Client: Which surface does my nanobody cover? Its target is the replicative helicase inhibitor G39P N-terminal domain-containing protein from an unclassified Clostridium.

Target: MNKEVFKEQMDILLIAYPNWRIKETDPTTMKVWYESLTENGFNDDNFPKVVKAYMTKECLPPTIASLIDCKKRNGLYEKKKPKLNFVYRDL

Starting nanobody: QVQLVESGGGLVQAGDSLRLSCAASGRTFSIKSMAWFRQAPGKEREFVAAIYFRGGSTYYADSVRGRFTISKDNAKNTVNLRMNSLKSEDTAIYYCAAGPHFVPLGPDEPDDYNYWGQGTQVTVSS

The predicted pose of the binder on its target:
């Protein structure tokens, strides 16, 4: 996942959940979130969609686990296997 | 467009205290974090401290932790660096920086910040 996309979406979550107790975290905490979400199939395409879905359904601030669950519940996996979207007549 | 102006630099003795200020002007609504970096002669620029405007998170380099305090004026886009127990190793040009994100992904990374001041000299004599 691109770091700028991560920062933009996390900014939205920080606005949406003003009581989120992330402010006193170790300086490595957001690095752990970034790496963990990237390792768990979040990318530039699906992360904004998961953040939007999360905010419309959830009253509590996110955790890494709750974002992963939200991705699964909404079927927002990584893009399909490396088949092209183009249709060849021989395919 | 954002302009950052540092103030409060000068010559002090080892063990003294000094307070730096950074004032932001222009499109200040785009500023969501501010930081101090410093550069000593012949050295690379190093991180000193950062503050993120939502949540009030603060971050410090290990070399200044417990001696320096970063704070934000709640009503303004102004940050202060209170520097206590100054050492000769603290001699540097101190730069104010500002960034566009509330999330503290890389508070010590210069690439997190898109606006920079001209710097203020701090000299600590032994």

Consultant: A mostly helical patch mixing charged and hydrophobic residues. Numbering each chain sequentially, the binder's CDR3 loop lies across target K7, D11 and M30, while CDR2 reaches target L14 and P27. Structures and binding effects alike are evaluated by computer, not measured.

Client: Judge the variant with G55→T, F102→L, L105→W and D112→M: does binding drop?

Consultant: Yes, predicted binding drops sharply, and no reliable pose emerges. Binder L105 normally nestles among target K3, F6, K7, M30 and K31. Tryptophan may overfill that pocket, but four simultaneous edits obscure the cause.

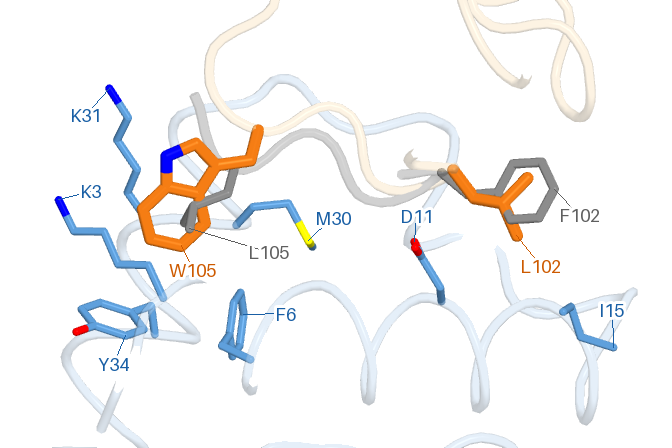
L105→W and F102→L near target F6, D11, I15 and M30, with old side chains gray, new ones orange and target residues blue. Each close-up shows one of several predicted models, with close polar atoms joined by dashes; the text goes by what most predictions agree on, which may be fewer bonds.

Client: Does G55→Y with H101→D improve affinity?

Consultant: No, predicted affinity falls steeply, with no dependable placement. Binder H101 hydrogen-bonds to target E4 and D11, acids that would plausibly repel aspartate, though the tyrosine may also contribute.

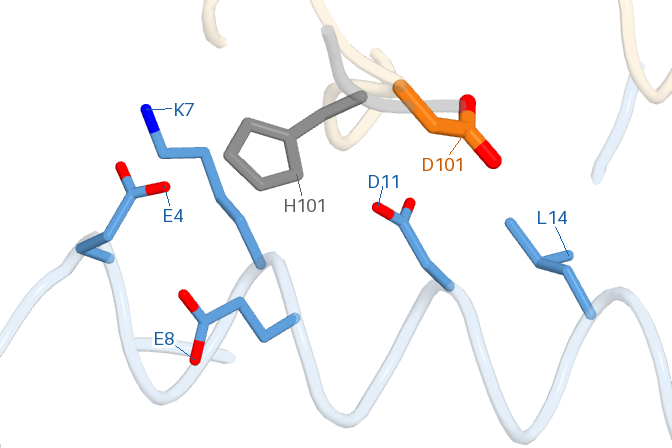
H101→D, laid onto the earlier pose, near target E4, E8 and D11.

Client: Does L105→F with D112→E compromise binding relative to the running best?

Consultant: Yes, severely in the prediction. One edit enlarges the pocket residue, and the other lengthens the acid paired with target K7. Without a trustworthy pose, contacts cannot explain the loss.

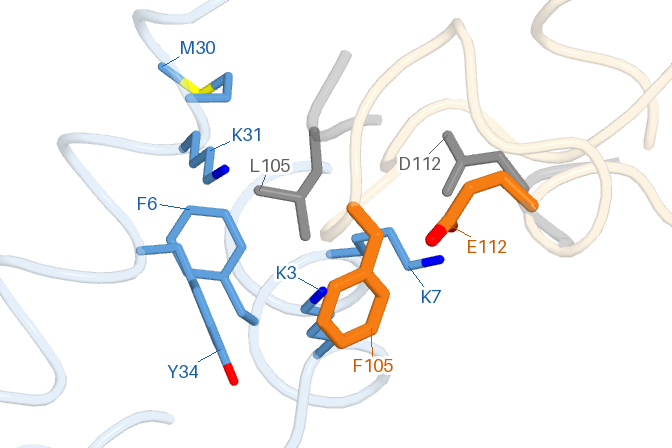
L105→F and D112→E, laid onto the earlier pose, near target F6, K7 and M30.

Client: Do R54→I, Y59→W, L105→E and P107→F give the target a stronger partner?

Consultant: No, a far weaker predicted partner, with no settled pose. Burying glutamate's charge beside target F6 and M30 is a likely cost, although it isn't isolated here.

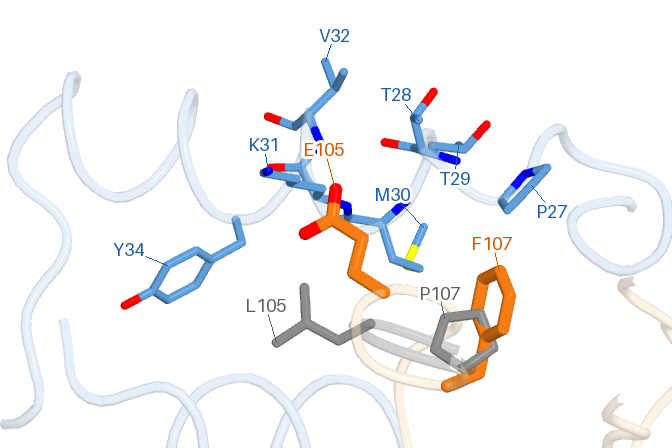
L105→E and P107→F, laid onto the earlier pose, near target P27, M30 and Y34.

Client: Does H101→W with G106→E leave binding intact?

Consultant: Yes, and predicted binding improves, so both edits carry forward. Tryptophan gives up histidine's hydrogen bonds but still rests against target K7 and E8. Glutamate forms a salt bridge to target K3, where glycine has no lasting contact. Binder K32 also pairs with target D11, and binder R54 gains hydrogen bonds to the target backbone. Either edit could be responsible.

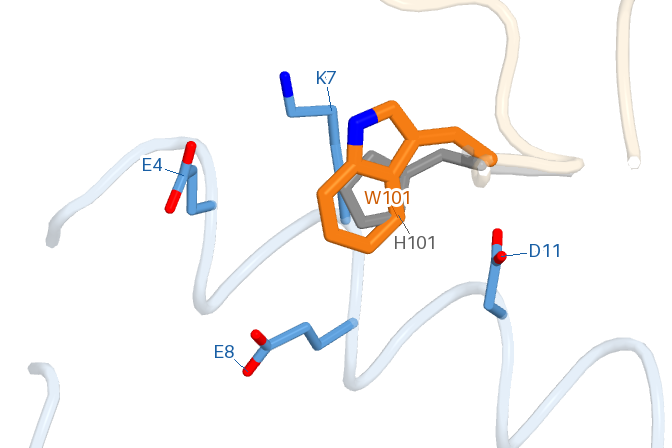
H101→W beside target E4, K7, E8 and D11.

Client: Where does L105→V stand relative to the running best?

Consultant: Far behind in predicted binding, with no credible pose. Valine is hydrophobic but shorter and branched nearer the backbone, so it probably cannot reach far enough toward target F6 and M30.

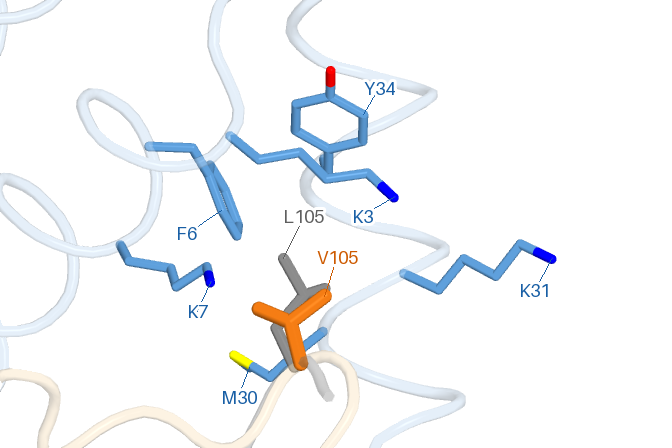
L105→V among target F6, K7, M30 and Y34.

Client: Judge R54→I: does binding drop?

Consultant: No, it holds steady in the prediction. Isoleucine still touches target L14 but loses arginine's hydrogen bonds to the backbone of target L14, Y17, P18 and W20, suggesting that they add little overall. The running best keeps arginine.

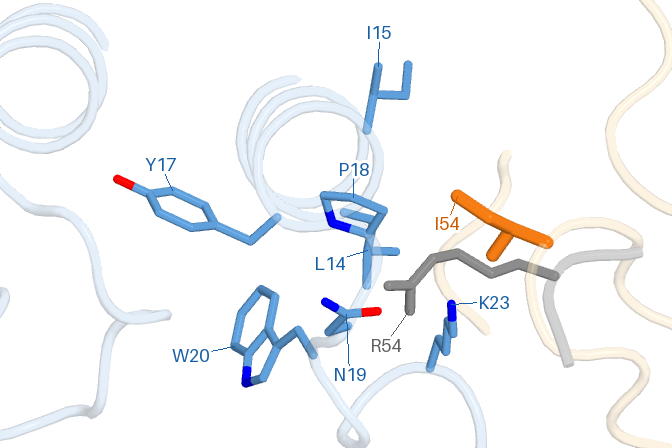
R54→I beside target L14, Y17, P18 and W20.

Client: Does P107→W improve affinity?

Consultant: No, predicted affinity is steady, so proline stays. Both rings lean against target P27, and the larger finds no extra partner. Elsewhere, binder S57 gains contact with target E24, while binder E106 loses its salt bridge to target K3.

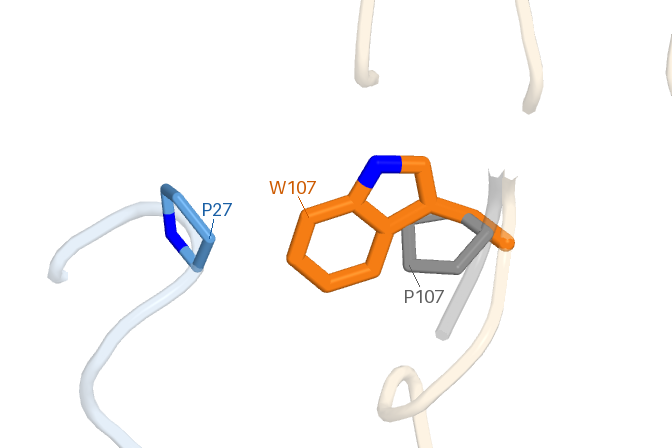
P107→W beside target P27.

Client: Do S57→T, W101→N, L105→E and P107→F compromise binding?

Consultant: Yes, predicted binding suffers badly, and the pose is uncertain. Glutamate again replaces the pocket leucine, while asparagine removes the broad ring lying on target K7 and E8. Either could hurt.

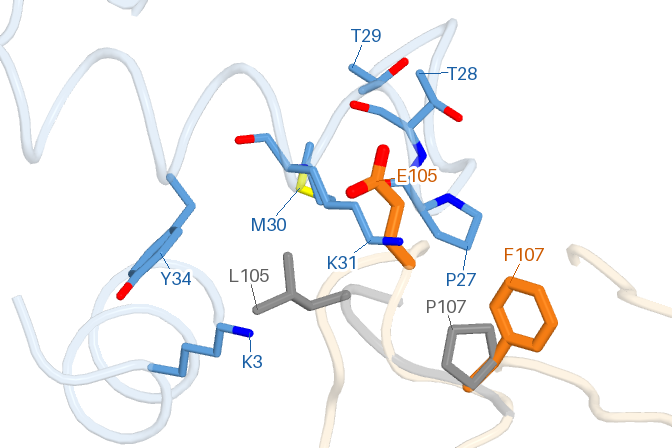
L105→E and P107→F, laid onto the earlier pose, near target K3, P27 and M30.

Client: Does Y59→I give the target a stronger partner?

Consultant: No, an equivalent one as modelled, so tyrosine stays. Isoleucine loses contact with target D26 but keeps P27, suggesting that a smaller hydrophobic side chain suffices here.

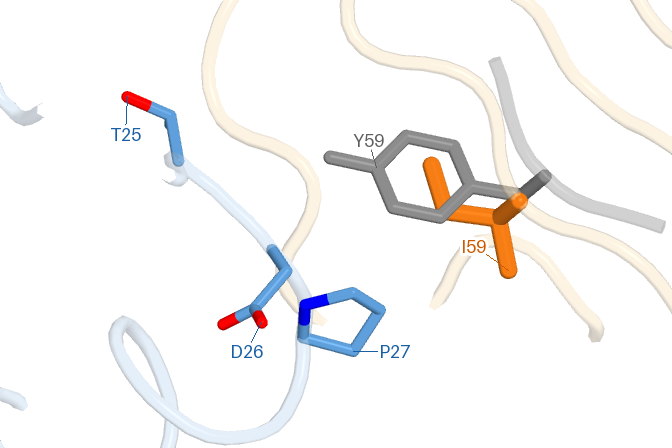
Y59→I beside target T25, D26 and P27.

Client: Does F102→L alone leave binding intact?

Consultant: Yes, and it improves predicted binding, so it carries forward. Leucine preserves the hydrogen bond from its backbone to target D11 and the packing against D11 and I15, while adding target L14. Its branched shape may fit these aliphatic neighbours better than a flat ring. The gain comes despite binder K32 losing its salt bridge.

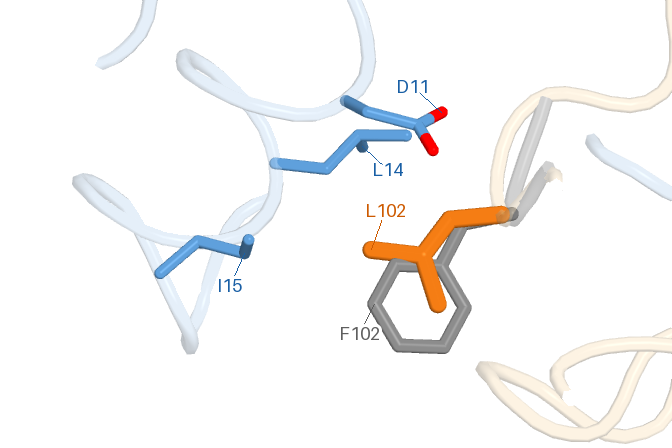
F102→L beside target D11, L14 and I15.

Client: Where does the variant with R54→Y, S57→N, Y59→G and D112→Q stand?

Consultant: Far behind the running best in the prediction, without a convincing pose. It alters three CDR2 residues touching target L14, E24 and P27, and neutralizes the acid paired with target K7. The damage may be cumulative.

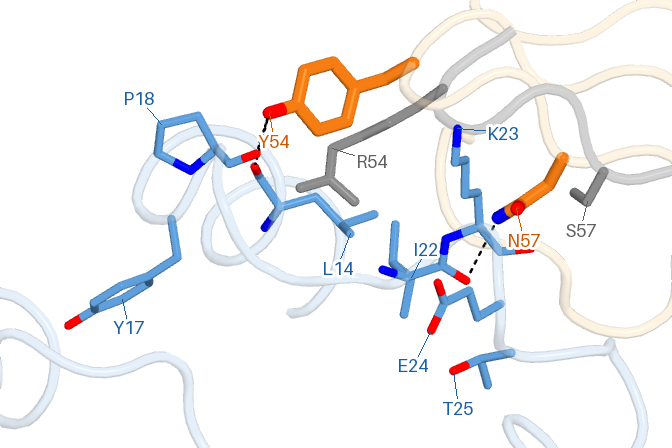
R54→Y and S57→N near target L14, Y17, P18 and E24.

Client: Judge W101→H with L105→F: does binding drop?

Consultant: Yes, predicted binding drops. Histidine regains hydrogen bonds to target E4 and D11, and phenylalanine reaches target Y34, but binder R54 loses its bonds to target Y17, P18 and W20. Since those seem dispensable in R54→I, the contacts offer no clear explanation.

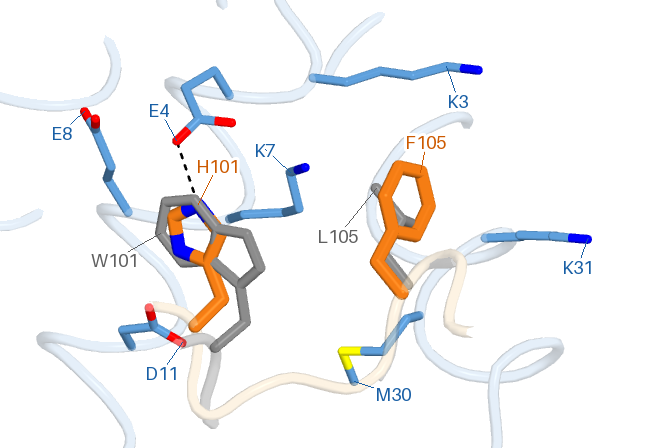
L105→F and W101→H near target E4, K7, D11 and M30.

Client: Do F29→S, W101→F, L105→F and E106→G improve affinity?

Consultant: No, predicted affinity plunges, leaving the placement unresolved. Glycine removes binder E106's salt bridges to target K3 and K7, a plausible cost that cannot be separated from the other edits.

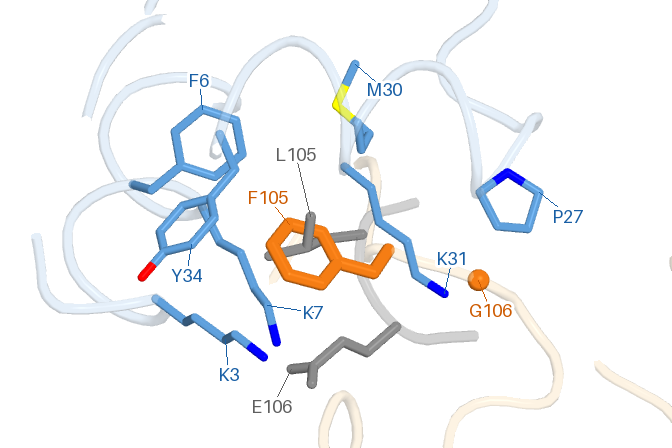
L105→F and E106→G near target K3, F6, K7 and M30.

Client: Do G55→A, Y59→F, L105→M and D112→G compromise binding?

Consultant: Yes, they compromise predicted binding. Alanine meets target E24, and methionine trades target K31 for Y34. However, binder Y59's hydrogen bond to the backbone of target E24 disappears, as do binder D112's salt bridge and several of binder R54's hydrogen bonds. The new packing may not repay those combined losses.

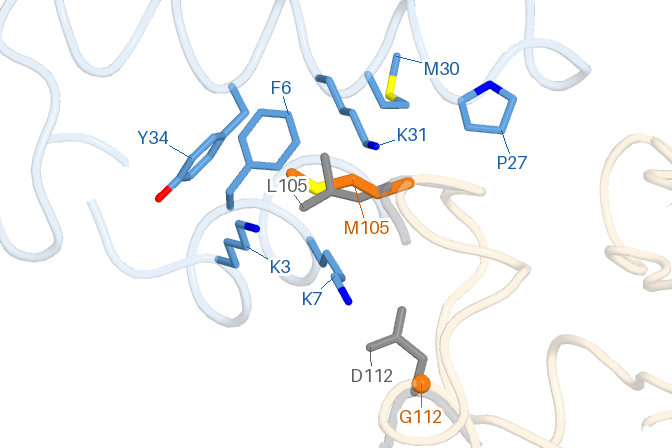
L105→M and D112→G near target K7, M30, K31 and Y34.

Client: Do F29→S, W101→H, L105→F and D112→E give the target a stronger partner?

Consultant: No, the prediction is an equivalent one, so the running best stands. Histidine again bonds to target E4 and D11, and phenylalanine reaches target Y34. The other two edits apparently offset that pair's cost, though contacts don't show how: binder position 29 stays off the interface, and glutamate simply preserves the bridge to target K7.

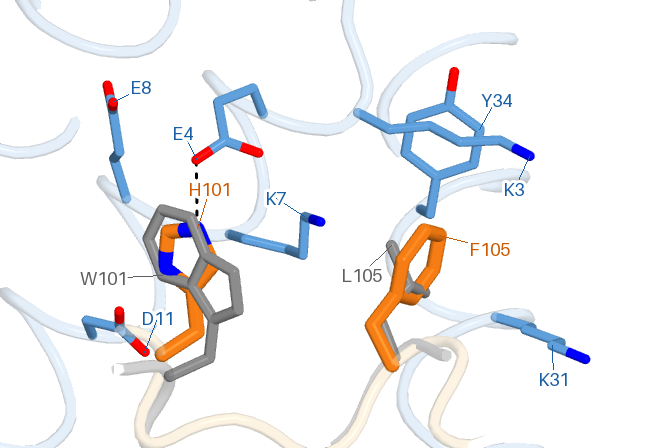
L105→F and W101→H near target E4, D11, K31 and Y34.

Client: Do F29→S, G55→H, L105→F and D112→G leave binding intact?

Consultant: Yes, and predicted binding improves, so all four carry forward. Where binder G55 only grazes target E24, histidine hydrogen-bonds to it and lies against target T25 as well. Phenylalanine adds target Y34, and serine makes no lasting contact. These gains may outweigh losing binder D112's salt bridge and binder R54's hold on target L14, but no single edit earns the credit.

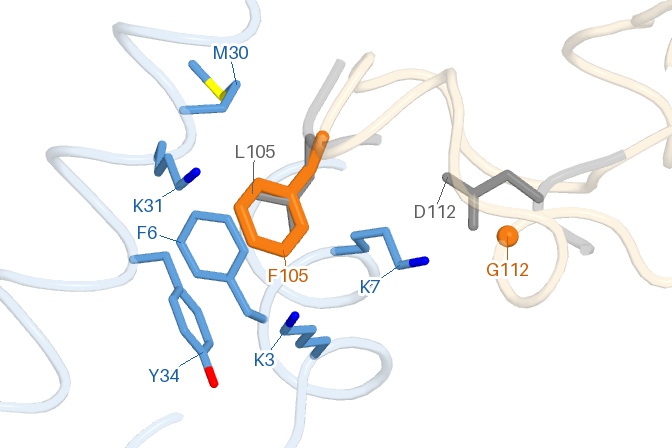
L105→F and D112→G near target F6, K7, M30 and Y34.

Client: Which design is best overall?

Consultant: That last variant, with a confidently modelled interface and far better predicted binding than the start. It carries F29→S, G55→H, H101→W, F102→L, L105→F, G106→E and D112→G.

Final nanobody: QVQLVESGGGLVQAGDSLRLSCAASGRTSSIKSMAWFRQAPGKEREFVAAIYFRHGSTYYADSVRGRFTISKDNAKNTVNLRMNSLKSEDTAIYYCAAGPWLVPFEPDEPDGYNYWGQGTQVTVSS

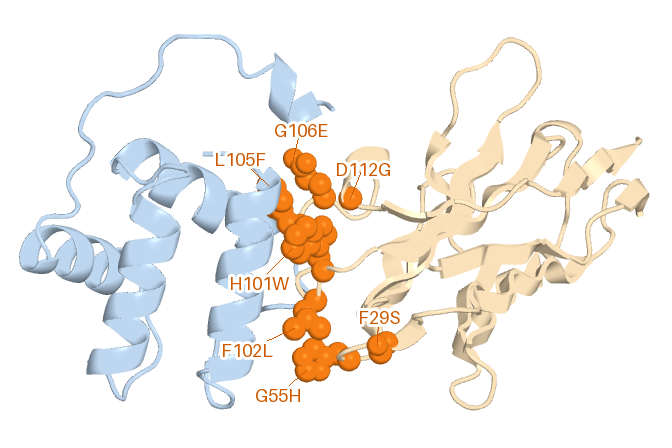
The whole final complex, target pale blue and binder pale orange, with side chains that differ from the start as orange spheres.

Client: What does this target want from a binder?

Consultant: The predictions favor a hydrophobic CDR3 core with polar edges. Leucine at binder 102, beside target I15, is the only improvement shown by a lone edit, and the backbones of binder 102 and 103 hydrogen-bond to target D11. Binder 105 needs a hydrophobic side chain reaching target F6 and M30: leucine fits, while phenylalanine depends on the accompanying edits.

Tryptophan at binder 101, over target K7 and E8, is favored together with glutamate at 106, facing target K3. Histidine at binder 55 appears to suit target E24. Binder 54, 59 and 107 each tolerate a lone substitution, and the acid at 112 can be spared in some combinations.

The predictions argue against valine at binder 105 and, less certainly because the edits come in groups, against glutamate or tryptophan there, aspartate at 101, or replacing several CDR2 contact residues at once.